Side-chain replacements in a minibinder against a Pseudomonas DUF695 domain-containing protein

Target sequence: MSLELHLEADKRLTTALLGRLLEGLAGAEMAPASGGLQATFPSGLSLDNEDSNLEPEIRAEDRKGCDFAVGLRCYLRIKGPEPEGHSALDDLRRLLDSIAQNSEALFILSFQYESTLYWRDADGLHEA

Starting sequence of the 74-residue binder: RRRRRRRGRFLRELRREIRELQELLGMDDDEDFSPFTALELFRYYLKMMRKYAKFSSSKGSSRSRSRRRRRRRR

Modelled complex:
């Protein structure tokens, strides 16, 4: 079974903004990536910016009422066991908080486009 | 009101993975996960993965541990 997370955000979350926000997060390291953005955290959380040839319809099955046009998709994975003193889910929450605090981007984050964990609408950031 | 799909399949698979890890660790604890949210269950899974990694590293390839805990049935 693959434990993959997908972030779908509107056009207000650009690759450039996301890159700047990742550089501001403690322990996040940017890596060269062909055709996009790649980052890793000491916790084992990794993020890749998905193909720029985007379909605008939200793929997540449990949309929580979100209906924005998707302008950015990221693929996240949690590699191996978390090292002592690190939490991938805490790193994920810090990233999502940063996006919400530094932009008006709307987004939804789901497991494999099935179970939604977080979403941001006009009322703020929500946790399932 | 909301149409049911196969979204419960993911959570069932996650619970199955957790039970496999518990068996490998010799815990064999039949905890009830039904009140867990998806996020709580995922946190527990990651906790179990950390425990398993430490178990495997400290014992190398020690497979005999599960045999020592098996006493009841055949």
């Amino acid at each position: 079974m693959s434990l993959e997370l997908h972030l779908e955000a509107d056009k207000r979350l650009t690759t450039a903004l996301l890159g700047r926000l990742l550089e501001g997060l403690a322990g996040a390291e940017m890596a060269p990536a062909s055709g996009g953005l790649q980052a890793t955290f000491p916790s084992g959380l990794s993020l890749d910016n998905e193909d720029s040839n985007l379909e605008p319809e939200i793929r997540a099955e449990d949309r929580k009422g979100c209906d924005f046009a998707v302008g950015l998709r990221c693929y996240l994975r949690i590699k191996g066991p978390e090292p002592e003193g690190h939490s991938a889910l805490d790193d994920l929450r810090r990233l999502l908080d940063s996006i919400a605090q530094n932009s008006e981007a709307l987004f939804i984050l789901s497991f494999q486009y099935e179970s939604t964990l977080y979403w941001r609408d006009a009322d703020g950031l929500h946790e399932a | 009101r909301r149409r049911r799909r196969r979204r419960g399949r993911f959570l069932r698979e996650l619970r199955r993975e957790i039970r496999e890890l518990q068996e490998l660790l010799g815990m064999d604890d039949d905890e009830d996960f039904s009140p867990f949210t998806a996020l709580e269950l995922f946190r527990y899974y990651l906790k179990m993965m950390r425990k398993y990694a430490k178990f495997s590293s400290s014992k190398g390839s020690s497979r005999s541990r599960s045999r020592r805990r098996r006493r009841r049935r055949r």

The site on the target comprises the strand residues Leu3, Ile78, Phe111, Glu114, Ser115, Leu117, Tyr118 and Glu127, the helical Leu89, and the loop residues Met1, Gly80, Pro81, Glu82, Gln112 and Ala128. All structures and binding changes described here are computed, and none is measured in the laboratory. Each variant is made from, and compared with, the best design so far, termed the incumbent. The first incumbent is the starting design, which cannot be placed on the target with confidence.

1. R5I is predicted to leave the complex essentially unchanged. Exchanging a charged side chain for a hydrophobic one in this binder loop leaves the placement as uncertain as before, and the starting design is retained.

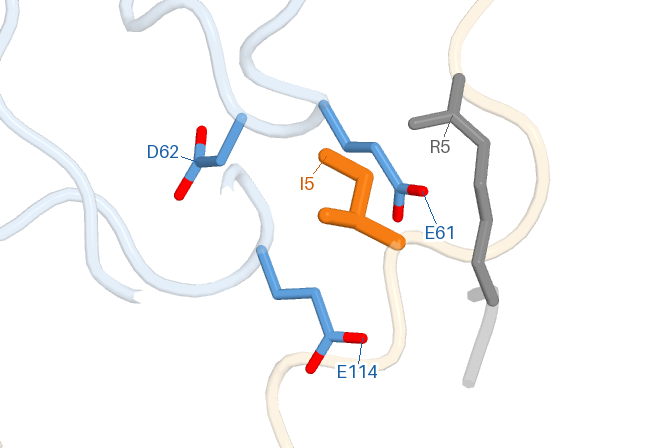
R5I near target Glu61, Asp62 and Glu114, with the old side chain in gray, the new one in orange and target residues in blue. Each close-up shows one of several predicted models, with close polar atoms joined by dashes; a bond that most other predictions lack is treated as absent in the text.

2. The binder with R2N+R9P is predicted to outbind the incumbent. It adopts a defined pose, in which loop residue Asn2 makes no persistent contact and Pro9 only grazes the target's Glu114. Proline may stiffen the approach to the first helix, but these sparse contacts do not explain the gain, and neither replacement can be credited alone. Both are carried forward.

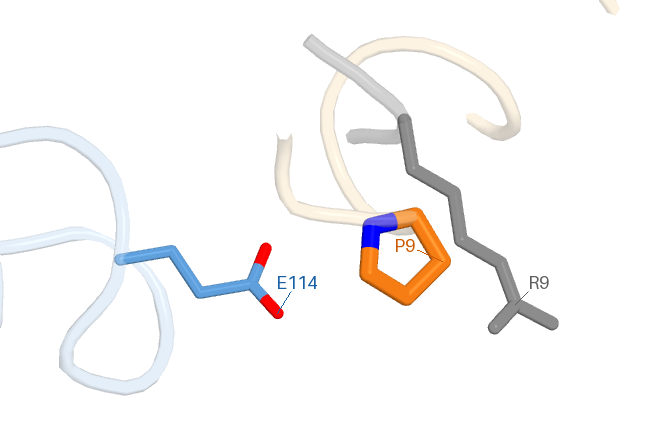
R9P beside target Glu114.

3. Y45F is predicted to reduce affinity sharply relative to the incumbent. Tyr45, in the binder's second helix, rests against the target's Leu3, whereas the phenylalanine variant has no reliable placement. Only a hydroxyl is removed, and the packing contact does not account for so large an effect. Tyrosine stays.

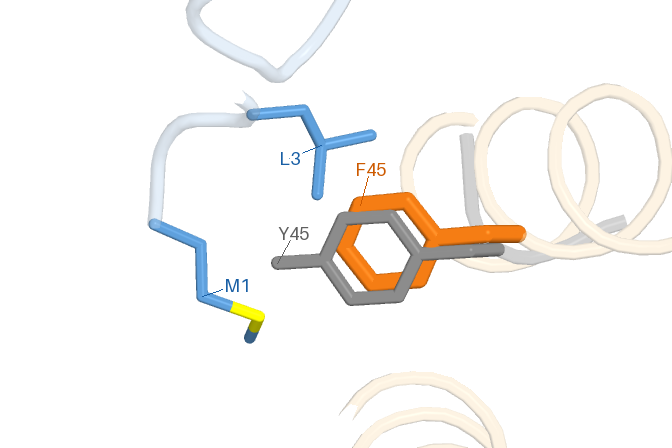
Y45F with target Met1 and Leu3.

4. L14D appears highly detrimental to modelled binding. Leu14, in the first helix, has no steady contact with the target in the incumbent, yet aspartate abolishes the defined pose. A charge here may disturb the binder's own packing or sit poorly near the target's nonpolar surface. The variant is discarded.

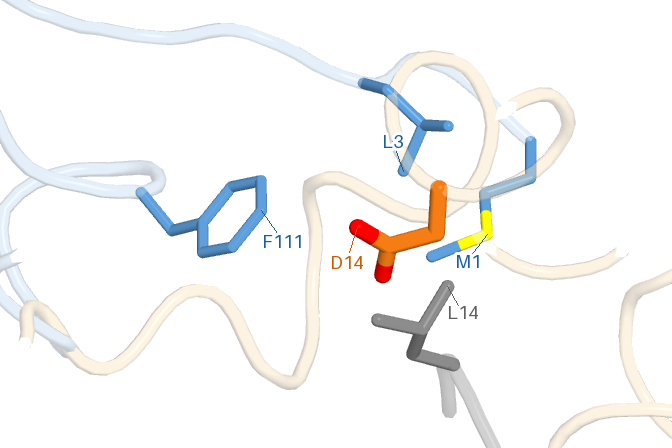
L14D superposed on the earlier pose, with target Met1, Leu3 and Phe111.

5. After R5E+R6K, the predicted affinity is lower. Neither of these loop arginines touches the target consistently, so no specific lost contact explains why the pose becomes uncertain. Glutamate might be repelled by nearby acidic target residues, although its effect cannot be separated from that of the lysine. The incumbent stands.

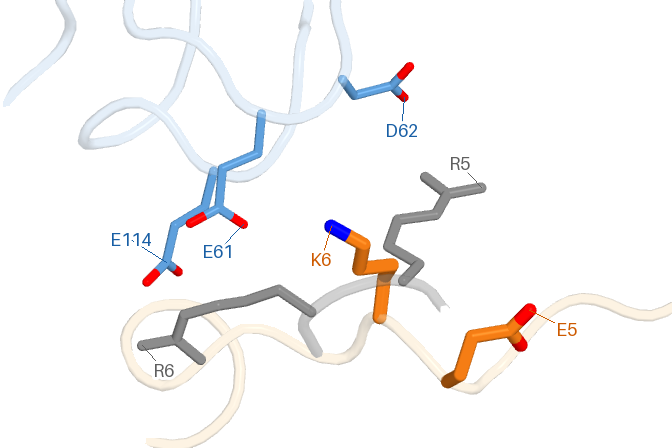
R5E+R6K superposed on the earlier pose, with target Glu61, Asp62 and Glu114.

6. The computed outcome of E13R+R43N is a less stable complex. In the incumbent, Glu13 of the first helix lies against the target's Met1, and Arg43 of the second against its Leu89. The variant cannot be placed confidently and is dropped. Asparagine lacks the long aliphatic stem that arginine can lay on a leucine, but the charge reversal at position 13 could equally be responsible.

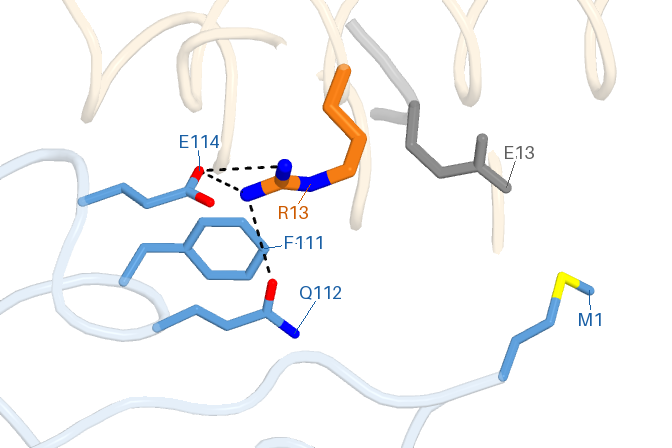
E13R with target Met1, Phe111, Gln112 and Glu114.

7. The binder with L39N is expected to underperform the incumbent. Leu39, in the second helix, fits against the target's Leu89, Leu117, Tyr118 and Glu127, and with asparagine the pose is no longer defined. A polar amide probably compensates poorly for being shielded from water on this largely nonpolar patch. Leucine is kept.

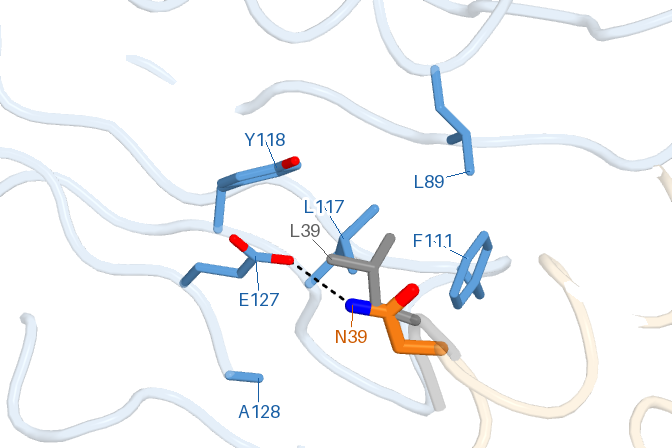
L39N with target Leu89, Leu117, Tyr118 and Glu127.

8. F42I, compared with the incumbent, is predicted to enhance affinity greatly. Phe42, in the second helix, contacts the target's Leu3, Ile78, Leu89 and Phe111; isoleucine gives up Ile78, keeps the others and reaches Leu117. Elsewhere, binder Phe10 moves from Leu3 to Glu114, while Tyr45 gains Met1 and Leu46 gains Leu3. These shifts suggest that a smaller, still hydrophobic side chain lets the helices settle more snugly. This variant becomes the incumbent.

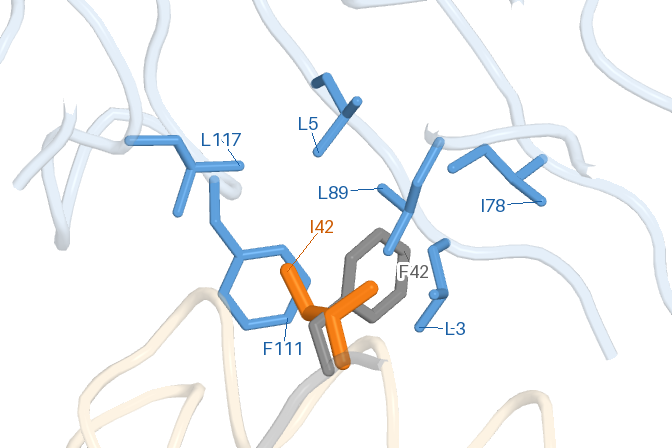
F42I among target Leu3, Ile78, Leu89, Phe111 and Leu117.

9. Y45F, now made alongside Ile42, appears inconsequential for predicted binding. Phenylalanine covers the target's Met1 and Leu3 just as tyrosine does, so the ring seems sufficient in this setting. The contrast with variant 3 may mean that the earlier pose was more easily upset. With no gain, Tyr45 remains.

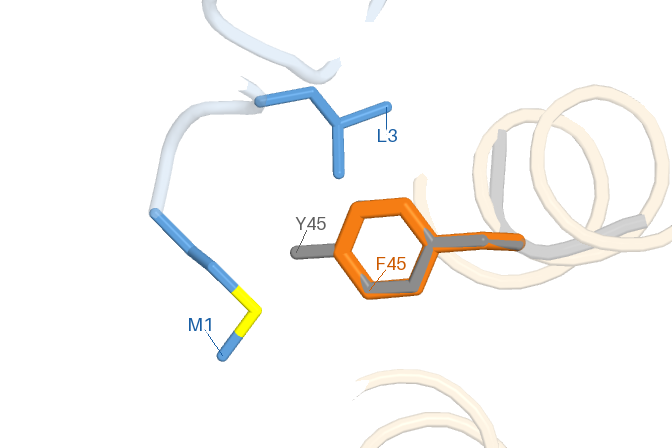
Y45F in the Ile42 background, with target Met1 and Leu3.

10. After L11V+R73K, the computed affinity is about the same. Valine, in the first helix, keeps the leucine's contact with the target's Phe111 and adds a backbone hydrogen bond to Glu114, while binder Leu39 loses touch with Leu89. The gain and loss may offset one another. Position 73, in the third helix, has no persistent contact with either side chain. Neither replacement is adopted.

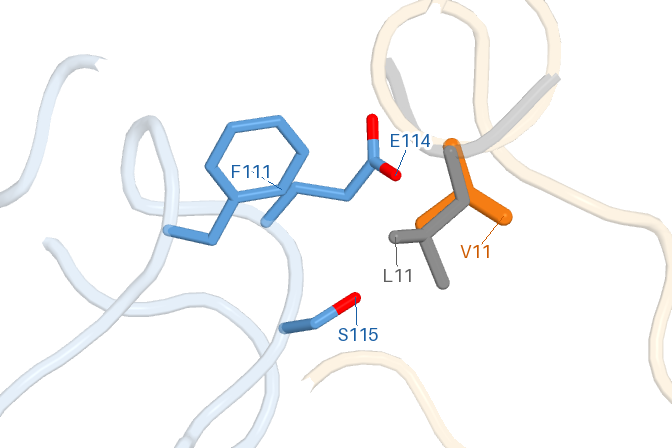
L11V with target Phe111, Glu114 and Ser115.

11. R1N leaves the modelled stability of the complex much as it was. Neither arginine nor asparagine engages the target steadily from the binder's N-terminus, and the lapse of the contact between binder Tyr45 and target Met1 has no evident cost. The incumbent is unchanged.

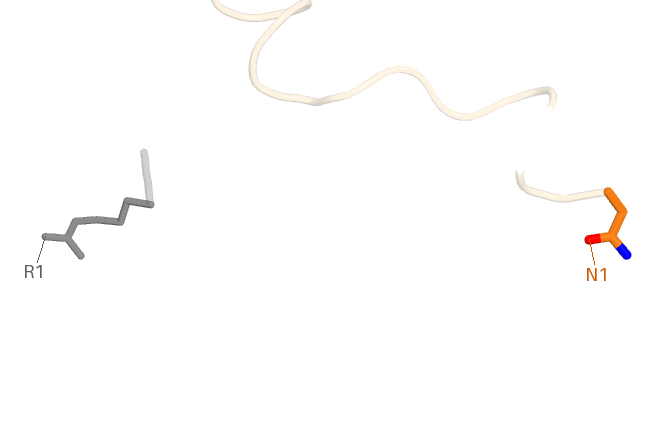
R1N with the old binder superposed on the new pose, and no target residue close enough to be drawn.

12. The binder with R6M+M49I is predicted to match the incumbent. Loop position 6 still makes no lasting contact, and isoleucine in the second helix lies against the target's Gly80 and Pro81 as methionine does. This loop surface apparently accepts either nonpolar shape. The pair is not carried forward.

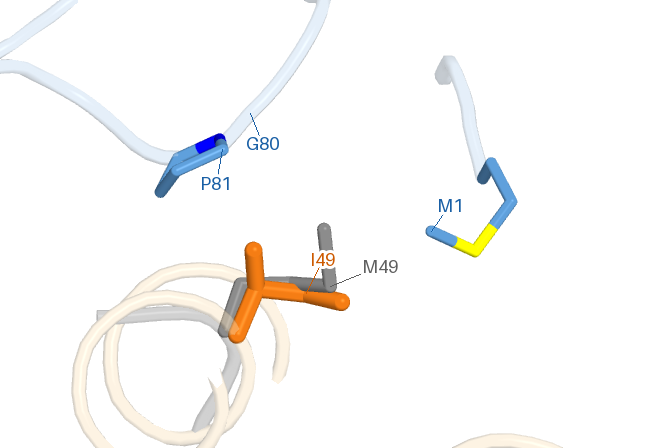
M49I with target Met1, Gly80 and Pro81.

13. R43V+L46M is predicted to reduce affinity severely. In the second helix, Val43 scarcely reaches the target's Leu89, on which arginine rested, and Met46 keeps Ile78 and Glu82 but loses Leu3 and Leu89. Binder Leu39 also leaves Leu89, and Met49 leaves Gly80. New hydrogen bonds, from the backbone of binder Gly8 to Glu114 and from binder Arg50 to the backbone of His86, do not compensate. Uncovering Leu89 is a plausible cause, though the replacements are not tested separately. Both are rejected.

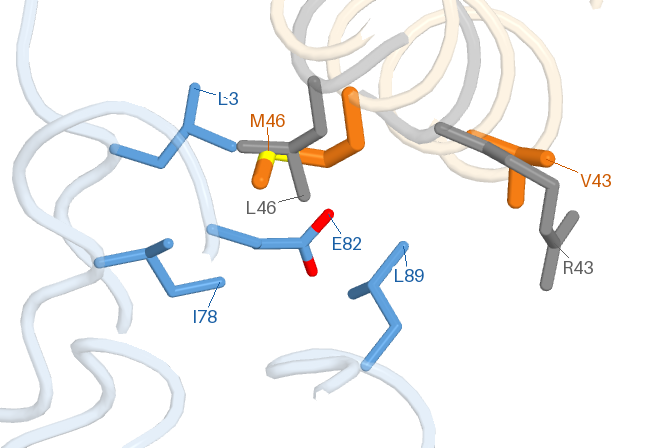
R43V+L46M with target Leu3, Ile78, Glu82 and Leu89.

14. L39D+R50F appears very detrimental to computed binding. Aspartate puts a charge where Leu39 meets the target's Leu89, Leu117, Tyr118 and Glu127, while phenylalanine, further along the same helix, cannot form the salt bridge that Arg50 makes with target Glu82. No reliable pose survives, and the variant is set aside. The result agrees with L39N, but either replacement could contribute.

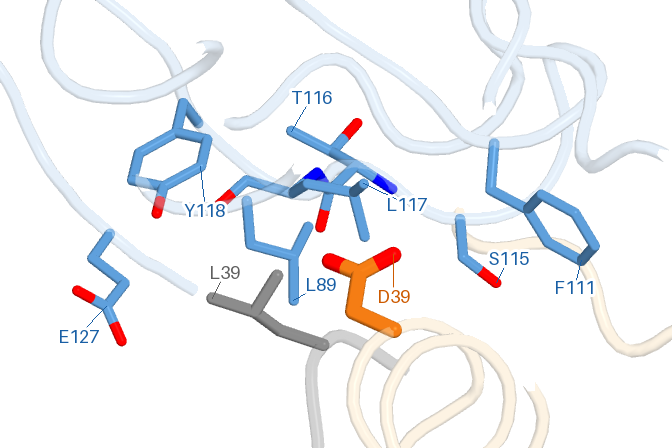
L39D superposed on the earlier pose, with target Leu89, Leu117, Tyr118 and Glu127.

15. After L11I+I42Y, the expected affinity is far lower. The incumbent holds Leu11 against the target's Phe111 and Ile42 among Leu3, Leu89, Phe111 and Leu117, whereas the variant's placement is uncertain. Because position 11 tolerates valine and position 42 fares better with isoleucine than with phenylalanine, the bulky tyrosine is the likelier cause, although it is not isolated. The incumbent is retained.

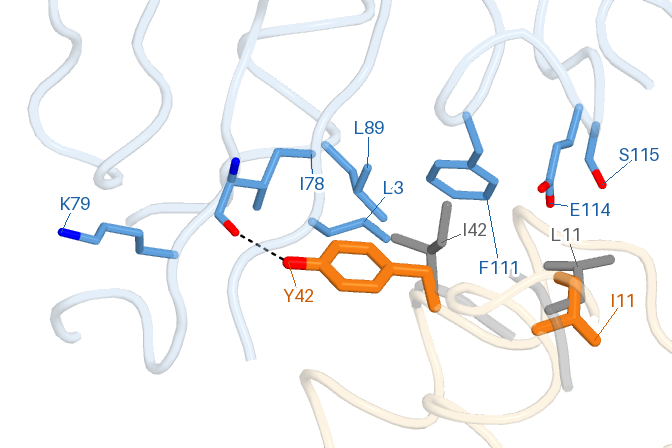
L11I+I42Y with target Leu3, Ile78, Leu89, Phe111 and Glu114.

16. F10Y+I42H markedly destabilizes the predicted complex. Tyr10, in the first helix, keeps the contact with the target's Phe111 and the backbone hydrogen bond to Glu114, but no longer packs against Gln112 or Glu114. His42 retains Leu3 and Phe111 while losing Leu89 and Leu117. Binder Leu11 and Met49 lose Phe111 and Gly80 respectively, and a new salt bridge between binder Arg43 and target Asp90 does not make up the deficit. A polar ring probably suits the hydrophobic centre poorly, though Tyr10 may share responsibility. Neither replacement is kept.

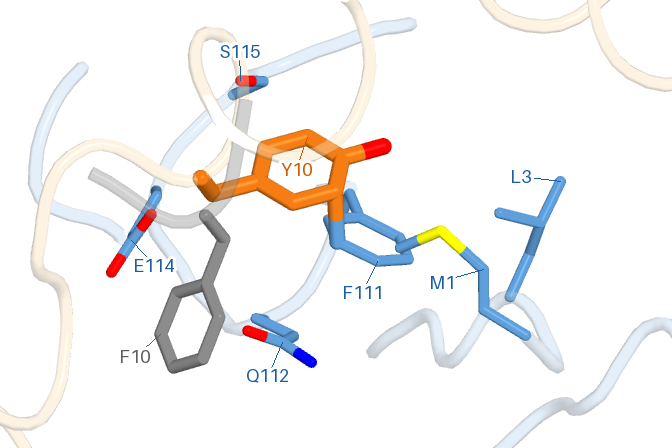
F10Y with target Phe111, Gln112 and Glu114.

The best design overall is variant 8, which carries R2N+R9P+F42I. It has a confidently modelled interface and is predicted to bind far better than the starting design.

Final sequence: RNRRRRRGPFLRELRREIRELQELLGMDDDEDFSPFTALELIRYYLKMMRKYAKFSSSKGSSRSRSRRRRRRRR

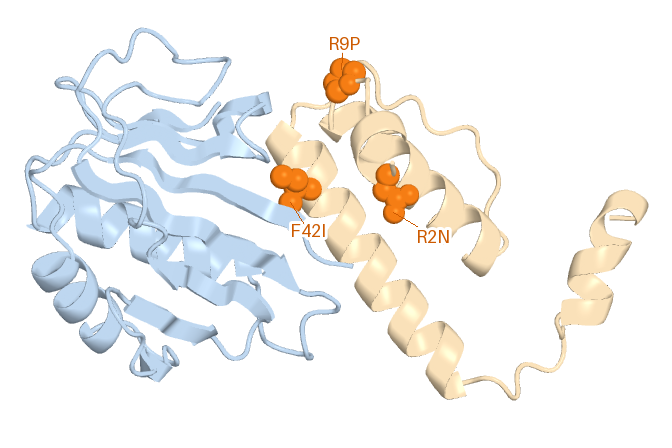
The final complex, with the target in pale blue, the binder in pale orange and the side chains that differ from the start as orange spheres.

For this target, the predictions favor a binder that lays compact hydrophobic side chains over Leu3, Leu89, Phe111 and Leu117. The binder's second helix carries most of the interface, with isoleucine at position 42 flanked by leucines at 39 and 46. Around them, Arg43 rests on the target's Leu89, an aromatic ring at 45 covers Met1 and Leu3, methionine or isoleucine at 49 meets Gly80 and Pro81, Arg50 pairs with Glu82, and Ala53 touches Pro81. From the first helix, nonpolar Phe10, Leu11 and Leu14 gather on the target's Phe111, Phe10 makes a backbone hydrogen bond to Glu114, and Glu17 lies against Met1. Asn2 and Pro9 are favored as a pair, for reasons the contacts leave open.

The predictions disfavor aspartate at binder position 14, polar residues at 39 and rings at 42. Shortening Arg43 or replacing Leu46 or Arg50 also looks unfavorable, although that evidence, like the evidence on tyrosine and histidine at 42, comes from combined replacements. In these models, added peripheral hydrogen bonds and salt bridges do not offset the loss of central packing.